Q: The target is an SCP2 domain-containing protein from Heyndrickxia: MDSFFERLIQELDNRKHLNALFPNRPIMIKFVCDKEEWGLYISKNSCSIMKKDIGESNLEIHASKPILCHLLNGHIRLSQLVKNNELTLYGSYRLSLLLESILWLSKDYQIA

The starting nanobody, numbered sequentially, is: QVQLVESGGGLVQAGGSLRLSCAASGSTFGLHVMGWYRQAPGKQRELVAAISGLGYTNYADSVKGRFTISRGNAKNTVYLQMNSLSVEDTAVYYCAATDKIISPRRLREEDFDYWGQGTQVTVSS

Folding the sequences together gives this model.
């Protein structure tokens, strides 16, 4: 899982125009799989993954490891996974739409 | 609890090379970004190079093309190959590490949780 999160962080760093989507107020999104947790911290100037001391989150996402990998790779939209009951959200639905946009726009995609 | 131990420092002639090593011990599982800082007398500590878990790197402009950071097979060791050394490279070199997943290009000194005691590099003309 760490490598999937690092790839996302690096893509967000490479695509600085996506900073326009980042919220003015810092947010924490928690990803939960089995007994493991990752906190995605997003602010206008910072984007990182925390594995310790995540604290309170504005959005919490529960799914299996394969489903999280598909989400983080941009293979499938977050809204589609929720519709299919493959992923559970707790918290702000507005932030879930923001996360979907960030993940979809950060994937490495070329149209020939 | 992580301990970082630097080695490979010493005296070298200008134009020469040194290889620094940093070994992490203790609870090293989950260390993600490792890097090197340096501090010359009377100057602020500055980033030299950093490397992530997947091998993404960042270098200070002053060392680009001369220094190379790399990671050992066990992932708990980092190296700094320093070529074409000059007197301006004289400093105490510190190893640093964090378990945060963050781009090496966005690192701040305060993002690092663990620091070594430092190793002296002295370049003579």

A: Each mutation's effect is inferred from a predicted complex, so structures and outcomes alike are computed, not measured.

Q: What does Phe29 to Ser do in the binder's CDR1?

A: It outperforms the start in silico and becomes the incumbent. Neither residue touches the target steadily, so contacts don't explain the gain.

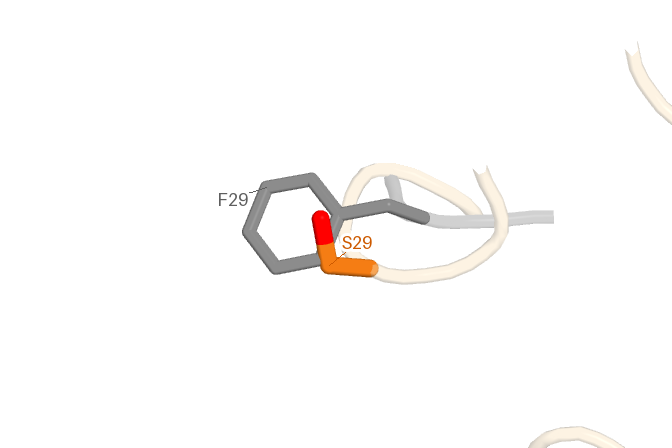
Phe29 to Ser, with the old side chain gray and the new orange; target residues, otherwise blue, are too distant to draw. The close-ups each come from a single predicted structure, whose polar contacts are dashed; the description keeps to bonds found in a majority of the models.

Q: And Tyr56 to Asn, in CDR2?

A: That is predicted to weaken binding greatly. The aromatic ring rests against target Gln10, whereas the shorter asparagine only grazes Gln10 and Glu6, probably leaving too little shared surface.

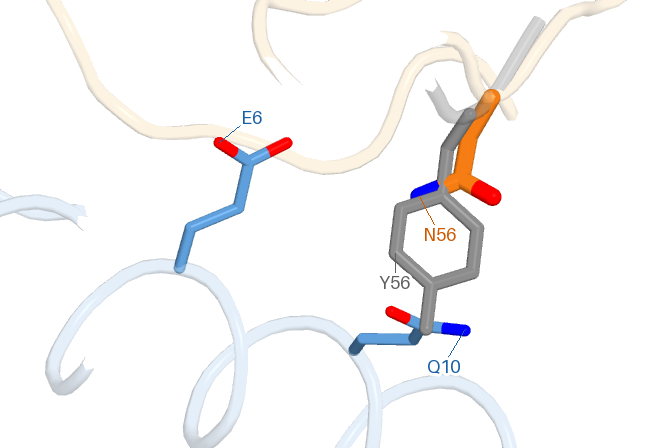
Tyr56 to Asn beside target Glu6 and Gln10.

Q: What about Gly53 to Glu in CDR2, with Ser103 to Asn and Arg105 to Glu in CDR3?

A: This step underperforms badly in silico. Asn103 still hydrogen-bonds to target Asp13, but Arg105's salt bridge to Asp13 and hydrogen bond to target Asn14 disappear. Glu53 also lands near target Asp2. Added negative charge plausibly suits this acidic helix poorly.

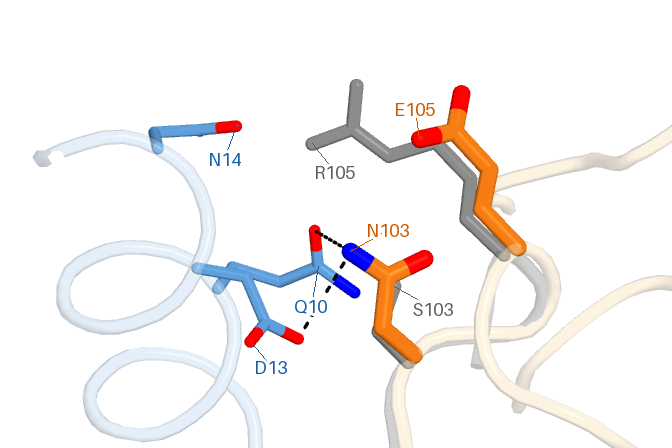
Ser103 to Asn and Arg105 to Glu, with target Gln10, Asp13 and Asn14.

Q: How do Gly30 to Ile in CDR1, and Asp99 to Asn and Ile102 to Val in CDR3, fare?

A: Together they are expected to reduce affinity sharply. Val102 keeps the contact with target Ser48, but position 30 loses its backbone hydrogen bond to target Lys51, and neutral Asn99 gives up the salt bridge to target Lys52.

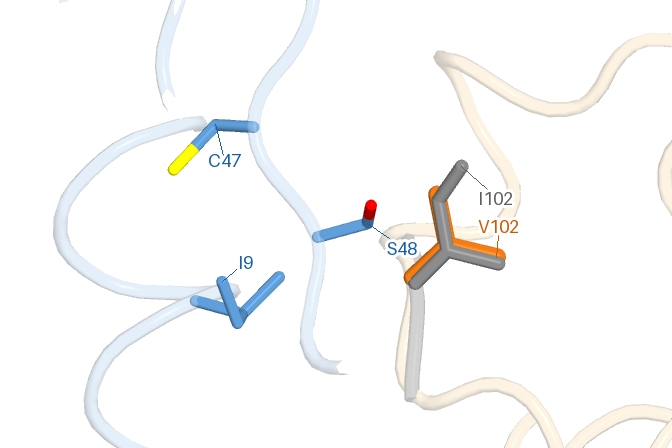
Ile102 to Val among target Ile9, Cys47 and Ser48.

Q: Suppose the mutations are Tyr56 to Arg, Ser103 to Glu and Arg105 to Lys?

A: They are predicted to be strongly deleterious. Arg56 still meets target Gln10, and Lys105 still pairs with target Asp13. However, Glu103 trades a hydrogen bond to Asp13 for a carboxylate beside it, a likely source of repulsion.

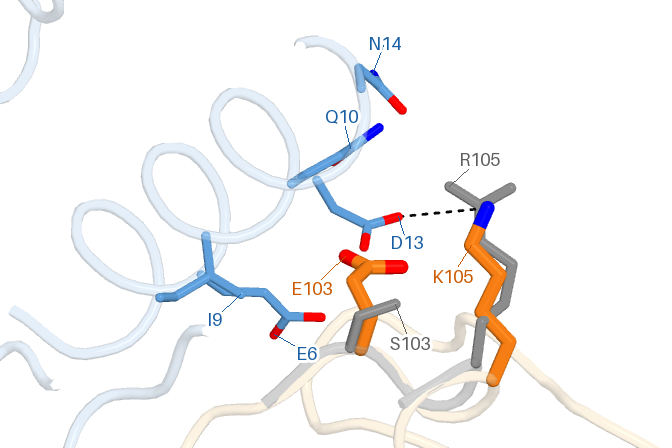
Ser103 to Glu and Arg105 to Lys near target Gln10, Asp13 and Asn14.

Q: What happens with Tyr56 to His alone?

A: It underperforms the incumbent in silico. Histidine stays against target Gln10 and adds a hydrogen bond to target Glu6. The loss is milder than with asparagine, suggesting that a ring helps here and tyrosine's larger one fits better.

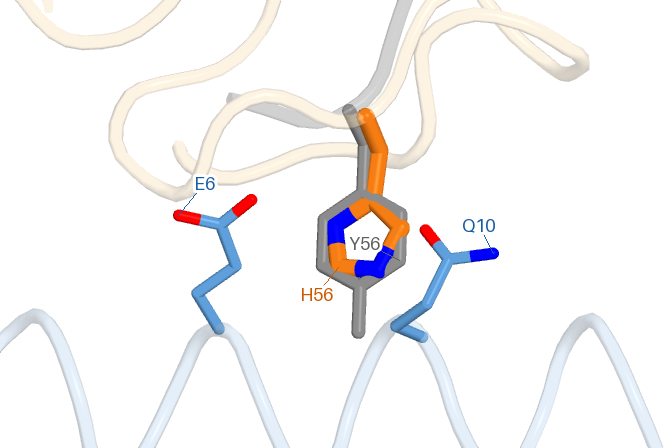
Tyr56 to His beside target Glu6 and Gln10.

Q: And Arg106 to Asn, in CDR3?

A: That is predicted to be neutral, so the incumbent stays. A salt bridge to target Asp13 becomes a hydrogen bond, while a positive charge near target Lys16 goes away. The two effects may cancel.

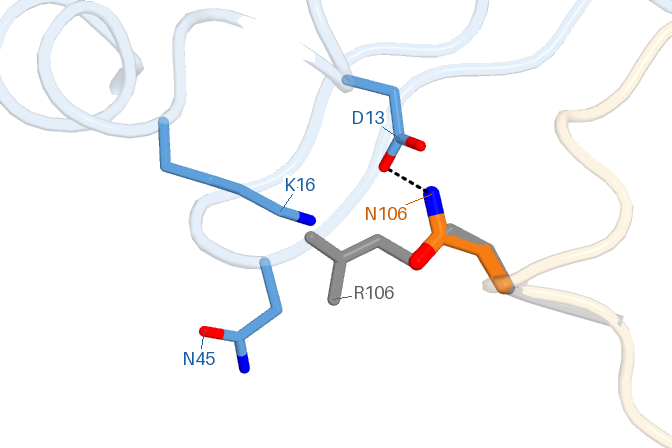
Arg106 to Asn with target Asp13, Lys16 and Asn45.

Q: What comes of Leu54 to Asn, in CDR2?

A: It is predicted to weaken binding. Asparagine preserves the packing and backbone hydrogen bond with target Glu6 and adds another hydrogen bond, so the contacts don't explain the loss. Perhaps the amide costs more to dehydrate than it repays.

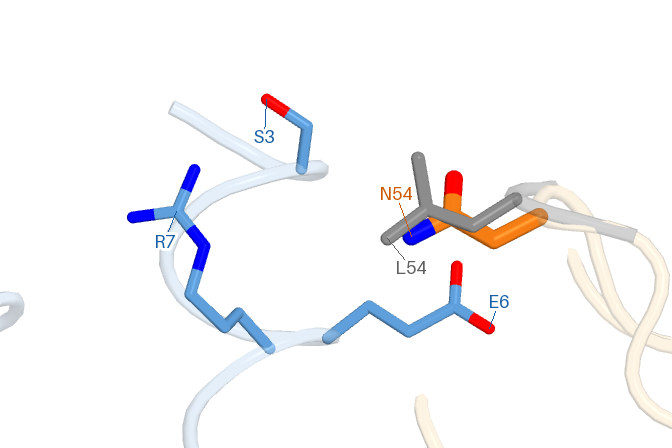
Leu54 to Asn near target Ser3, Glu6 and Arg7.

Q: How about Gly53 to Asp, Asp99 to Tyr and Ile101 to Arg?

A: This step is predicted to be very harmful, leaving no reliable binding arrangement. In the incumbent, CDR3's Ile101 nestles among target Asp2, Phe5, Glu6 and Ile49, and Asp99 pairs with target Lys52. The mutations plausibly disrupt both anchors.

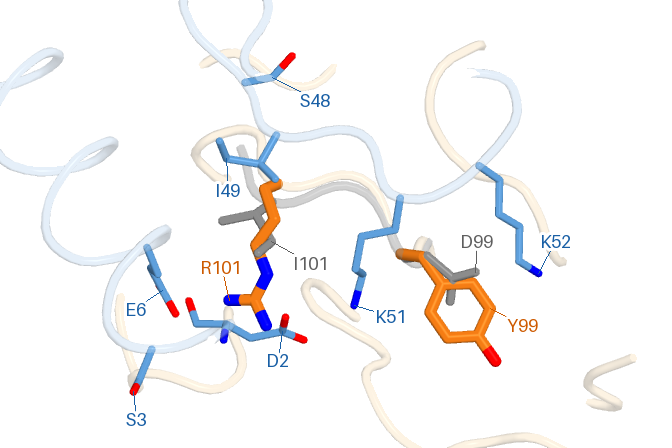
Ile101 to Arg and Asp99 to Tyr, overlaid on the earlier pose, with target Asp2, Glu6, Ile49 and Lys52.

Q: What of His32 to Asn in CDR1, with Lys100 to Ile and Arg106 to Asn in CDR3?

A: They are expected to enhance affinity, and all three join Ser29 in the incumbent. Asn32 keeps the hydrogen bond to target Glu6 without histidine's packing. Ile100 only brushes target Ser48, where lysine sits closer. Asn106 hydrogen-bonds to target Asp13 and meets Ser46. Since that mutation alone is predicted to be neutral, the gain probably involves its companions.

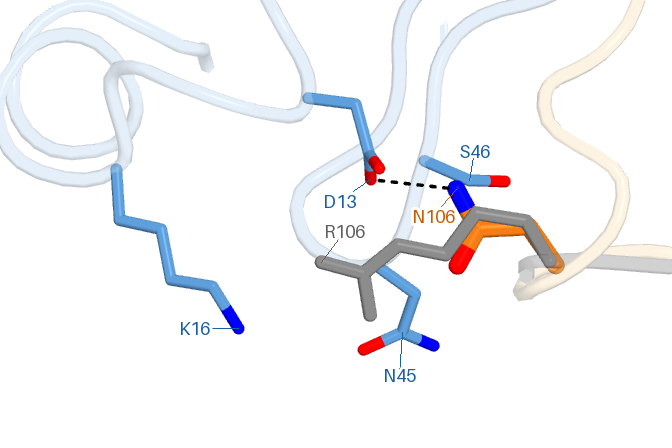
Arg106 to Asn with target Asp13, Lys16 and Ser46.

Q: Then Asp99 to Asn, Ser103 to Gly and Arg105 to Leu?

A: The variant underperforms severely in silico and cannot be placed with confidence. It removes the charges that pair with target Lys52 and Asp13, along with the serine hydroxyl facing Asp13, so the polar grip probably fails at both sites.

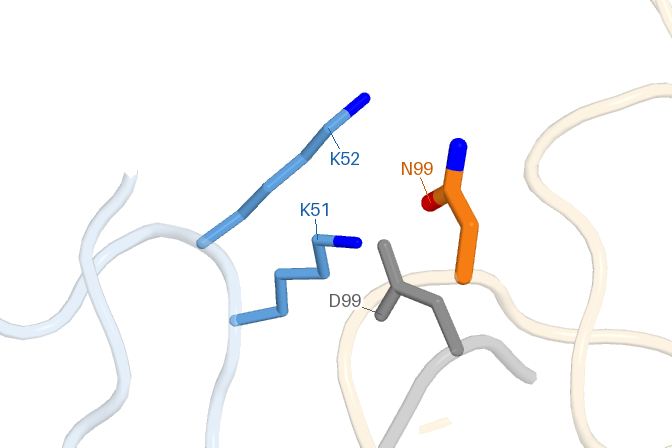
Asp99 to Asn beside target Lys51 and Lys52.

Q: Where do Gly30 to Gln, Tyr56 to Lys and Ser103 to Gln lead?

A: They are predicted to weaken binding substantially. Backbone hydrogen bonds to target Lys51 vanish, Lys56 hardly reaches target Gln10, and Gln103 lies against target Asp13 without serine's hydrogen bond. Any of these could contribute.

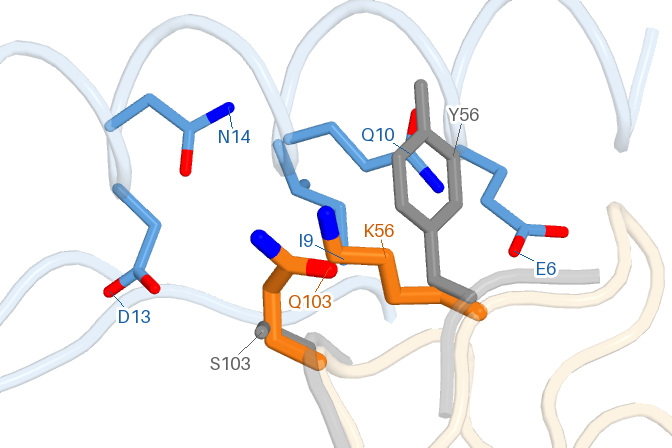
Ser103 to Gln and Tyr56 to Lys near target Glu6, Gln10 and Asp13.

Q: And Ile100 to Tyr, Ser103 to Thr and Asn106 to Asp?

A: That combination is predicted to be highly deleterious, with no dependable pose. The incumbent's Ser103 and Asn106 both hydrogen-bond to target Asp13. Aspartate may repel that partner, though the other mutations could also matter.

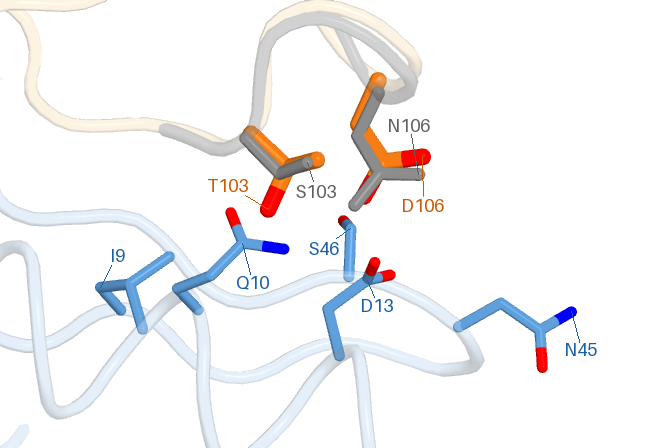
Asn106 to Asp and Ser103 to Thr around target Gln10, Asp13 and Ser46.

Q: What follows from Asn32 to Tyr, Leu54 to Asn and Tyr56 to Arg?

A: They are expected to reduce affinity greatly. New hydrogen bonds reach target Gln10 and Asn14, but binder Ser52 loses its bond to target Glu6, and Ile101 its contact with target Phe5. The new polar contacts apparently fail to compensate.

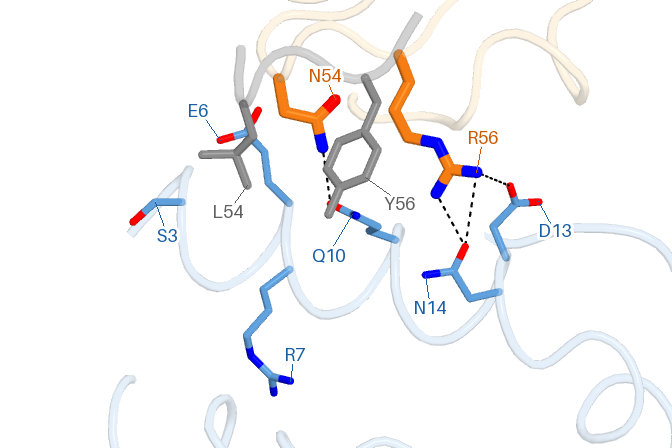
Leu54 to Asn and Tyr56 to Arg along target Glu6, Gln10 and Asn14.

Q: How does CDR3 respond to Ile102 to Pro, Arg105 to Ser and Leu107 to Val?

A: In silico, this step underperforms by a wide margin, and its placement is uncertain. Serine cannot reproduce Arg105's salt bridge to target Asp13, and proline may distort the loop where Ile102 leans on target Ser48.

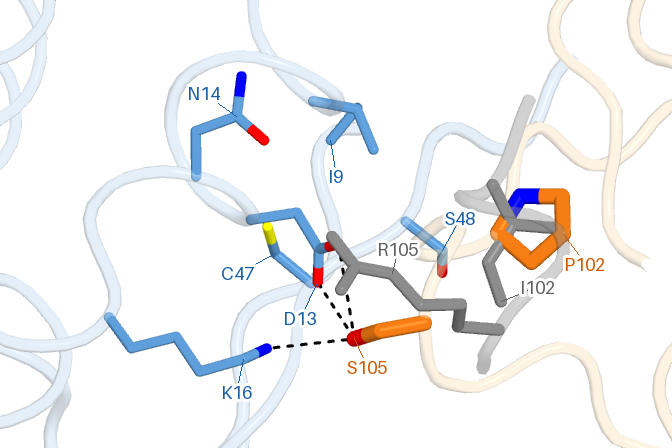
Arg105 to Ser and Ile102 to Pro with target Asp13, Asn14 and Ser48.

Q: What about Gly30 to Ile, with Leu107 to Val and Asp113 to Ala in CDR3?

A: These are predicted to strengthen binding, and all enter the incumbent. Ile30 exchanges glycine's backbone hydrogen bond to target Lys51 for packing against Lys52, while binder Ile100 now meets target Met50. Positions 107 and 113 make no lasting contact before or after. Extra nonpolar contact may help, but no mutation is isolated, and Ile30 makes no such contact in the earlier step with Asn99.

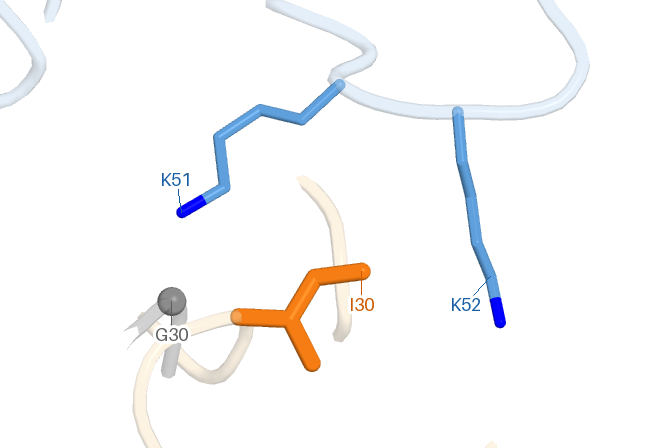
Gly30 to Ile beside target Lys51 and Lys52.

Q: And Ile101 to His by itself?

A: It is predicted to be very harmful, and no trustworthy pose emerges. Isoleucine fits against target Asp2, Glu6 and Ile49 while pairing backbone to backbone with Ile49. A flat, polar ring probably cannot fill that space in the same way.

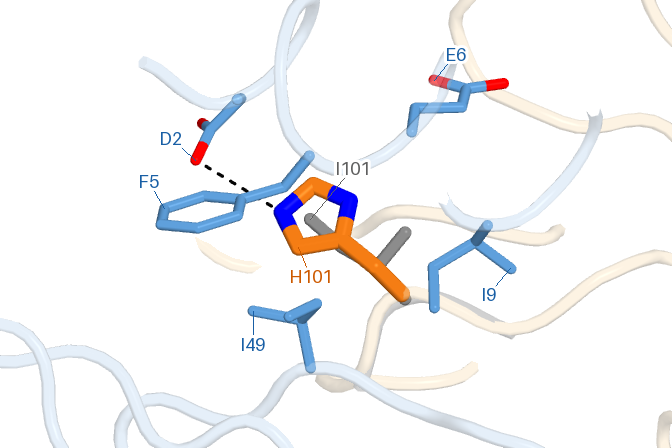
Ile101 to His among target Asp2, Phe5, Glu6 and Ile49.

Q: What do Gly53 to Arg, Ile101 to Val and Ile102 to Met do?

A: They underperform heavily in silico. Arg53 gains a hydrogen bond to target Ser3, and Met102 stays on target Ser48. The smaller Val101 keeps its backbone pairing but loses target Asp2, while binder Ile30 and Ile100 lose their packing, suggesting a looser fit.

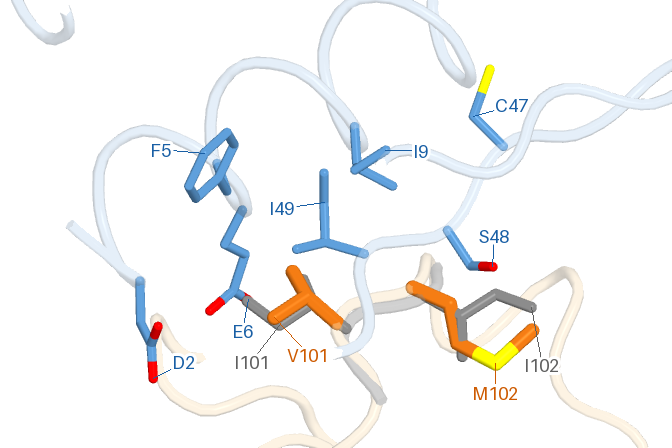
Ile101 to Val and Ile102 to Met with target Asp2, Glu6, Ser48 and Ile49.

Q: How about Ile30 to Gly, Asn32 to Asp and Ala113 to Asp?

A: This step is predicted to be deleterious. Backbone hydrogen bonds to target Lys51 return, but packing against target Met50 and Lys52 goes. Asp32 also replaces a hydrogen bond to target Glu6 with a nearby like charge, which probably repels it.

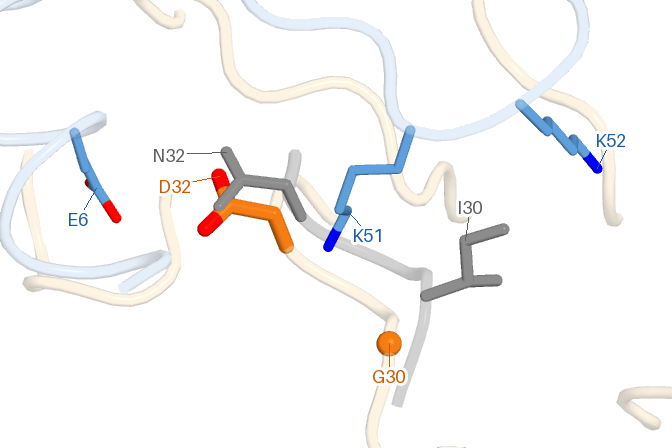
Ile30 to Gly and Asn32 to Asp near target Glu6, Lys51 and Lys52.

Q: Which design comes out best?

A: The incumbent carrying Ser29, Ile30, Asn32, Ile100, Asn106, Val107 and Ala113 far outperforms the start in silico. Its confidently modelled interface also includes hydrogen bonds from Ser29's backbone to target Lys51 and from Tyr114 to target Lys52.

Its sequence is: QVQLVESGGGLVQAGGSLRLSCAASGSTSILNVMGWYRQAPGKQRELVAAISGLGYTNYADSVKGRFTISRGNAKNTVYLQMNSLSVEDTAVYYCAATDIIISPRNVREEDFAYWGQGTQVTVSS

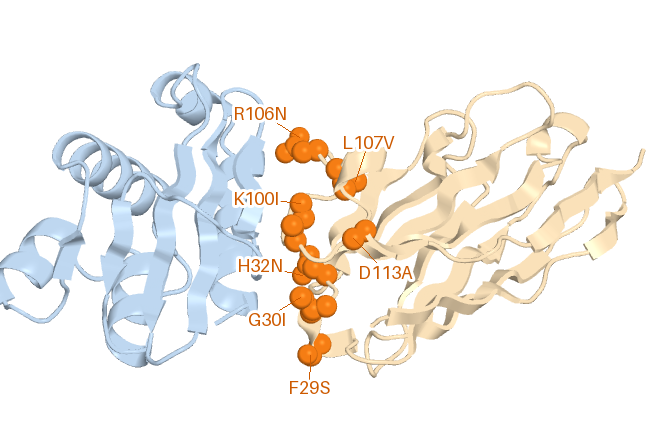
The final complex, with the target pale blue, the binder pale orange and side chains differing from the start as orange spheres.

Q: What does this target want from a binder?

A: The predictions favor isoleucine at binder position 101, seated between the target's helix and strand, with Ile102, Ile100 and Ile30 against target Ser48, Met50 and Lys52, respectively. Along the helix, they prefer Leu54 against target Glu6 and the large ring of Tyr56 against target Gln10.

They also favor complementary polar partners: Asn32 and Ser52 for target Glu6, small Ser103 and positive Arg105 for target Asp13, and negative Asp99 for target Lys52. These preferences are less certain, resting on contacts and combined mutations. Position 106 accepts arginine or asparagine.

They argue against acidic side chains facing target Asp2, Glu6 or Asp13, against stripping the charges from binder positions 99 and 105, and against more polar replacements at 54, 56 or 101, even when those add a hydrogen bond.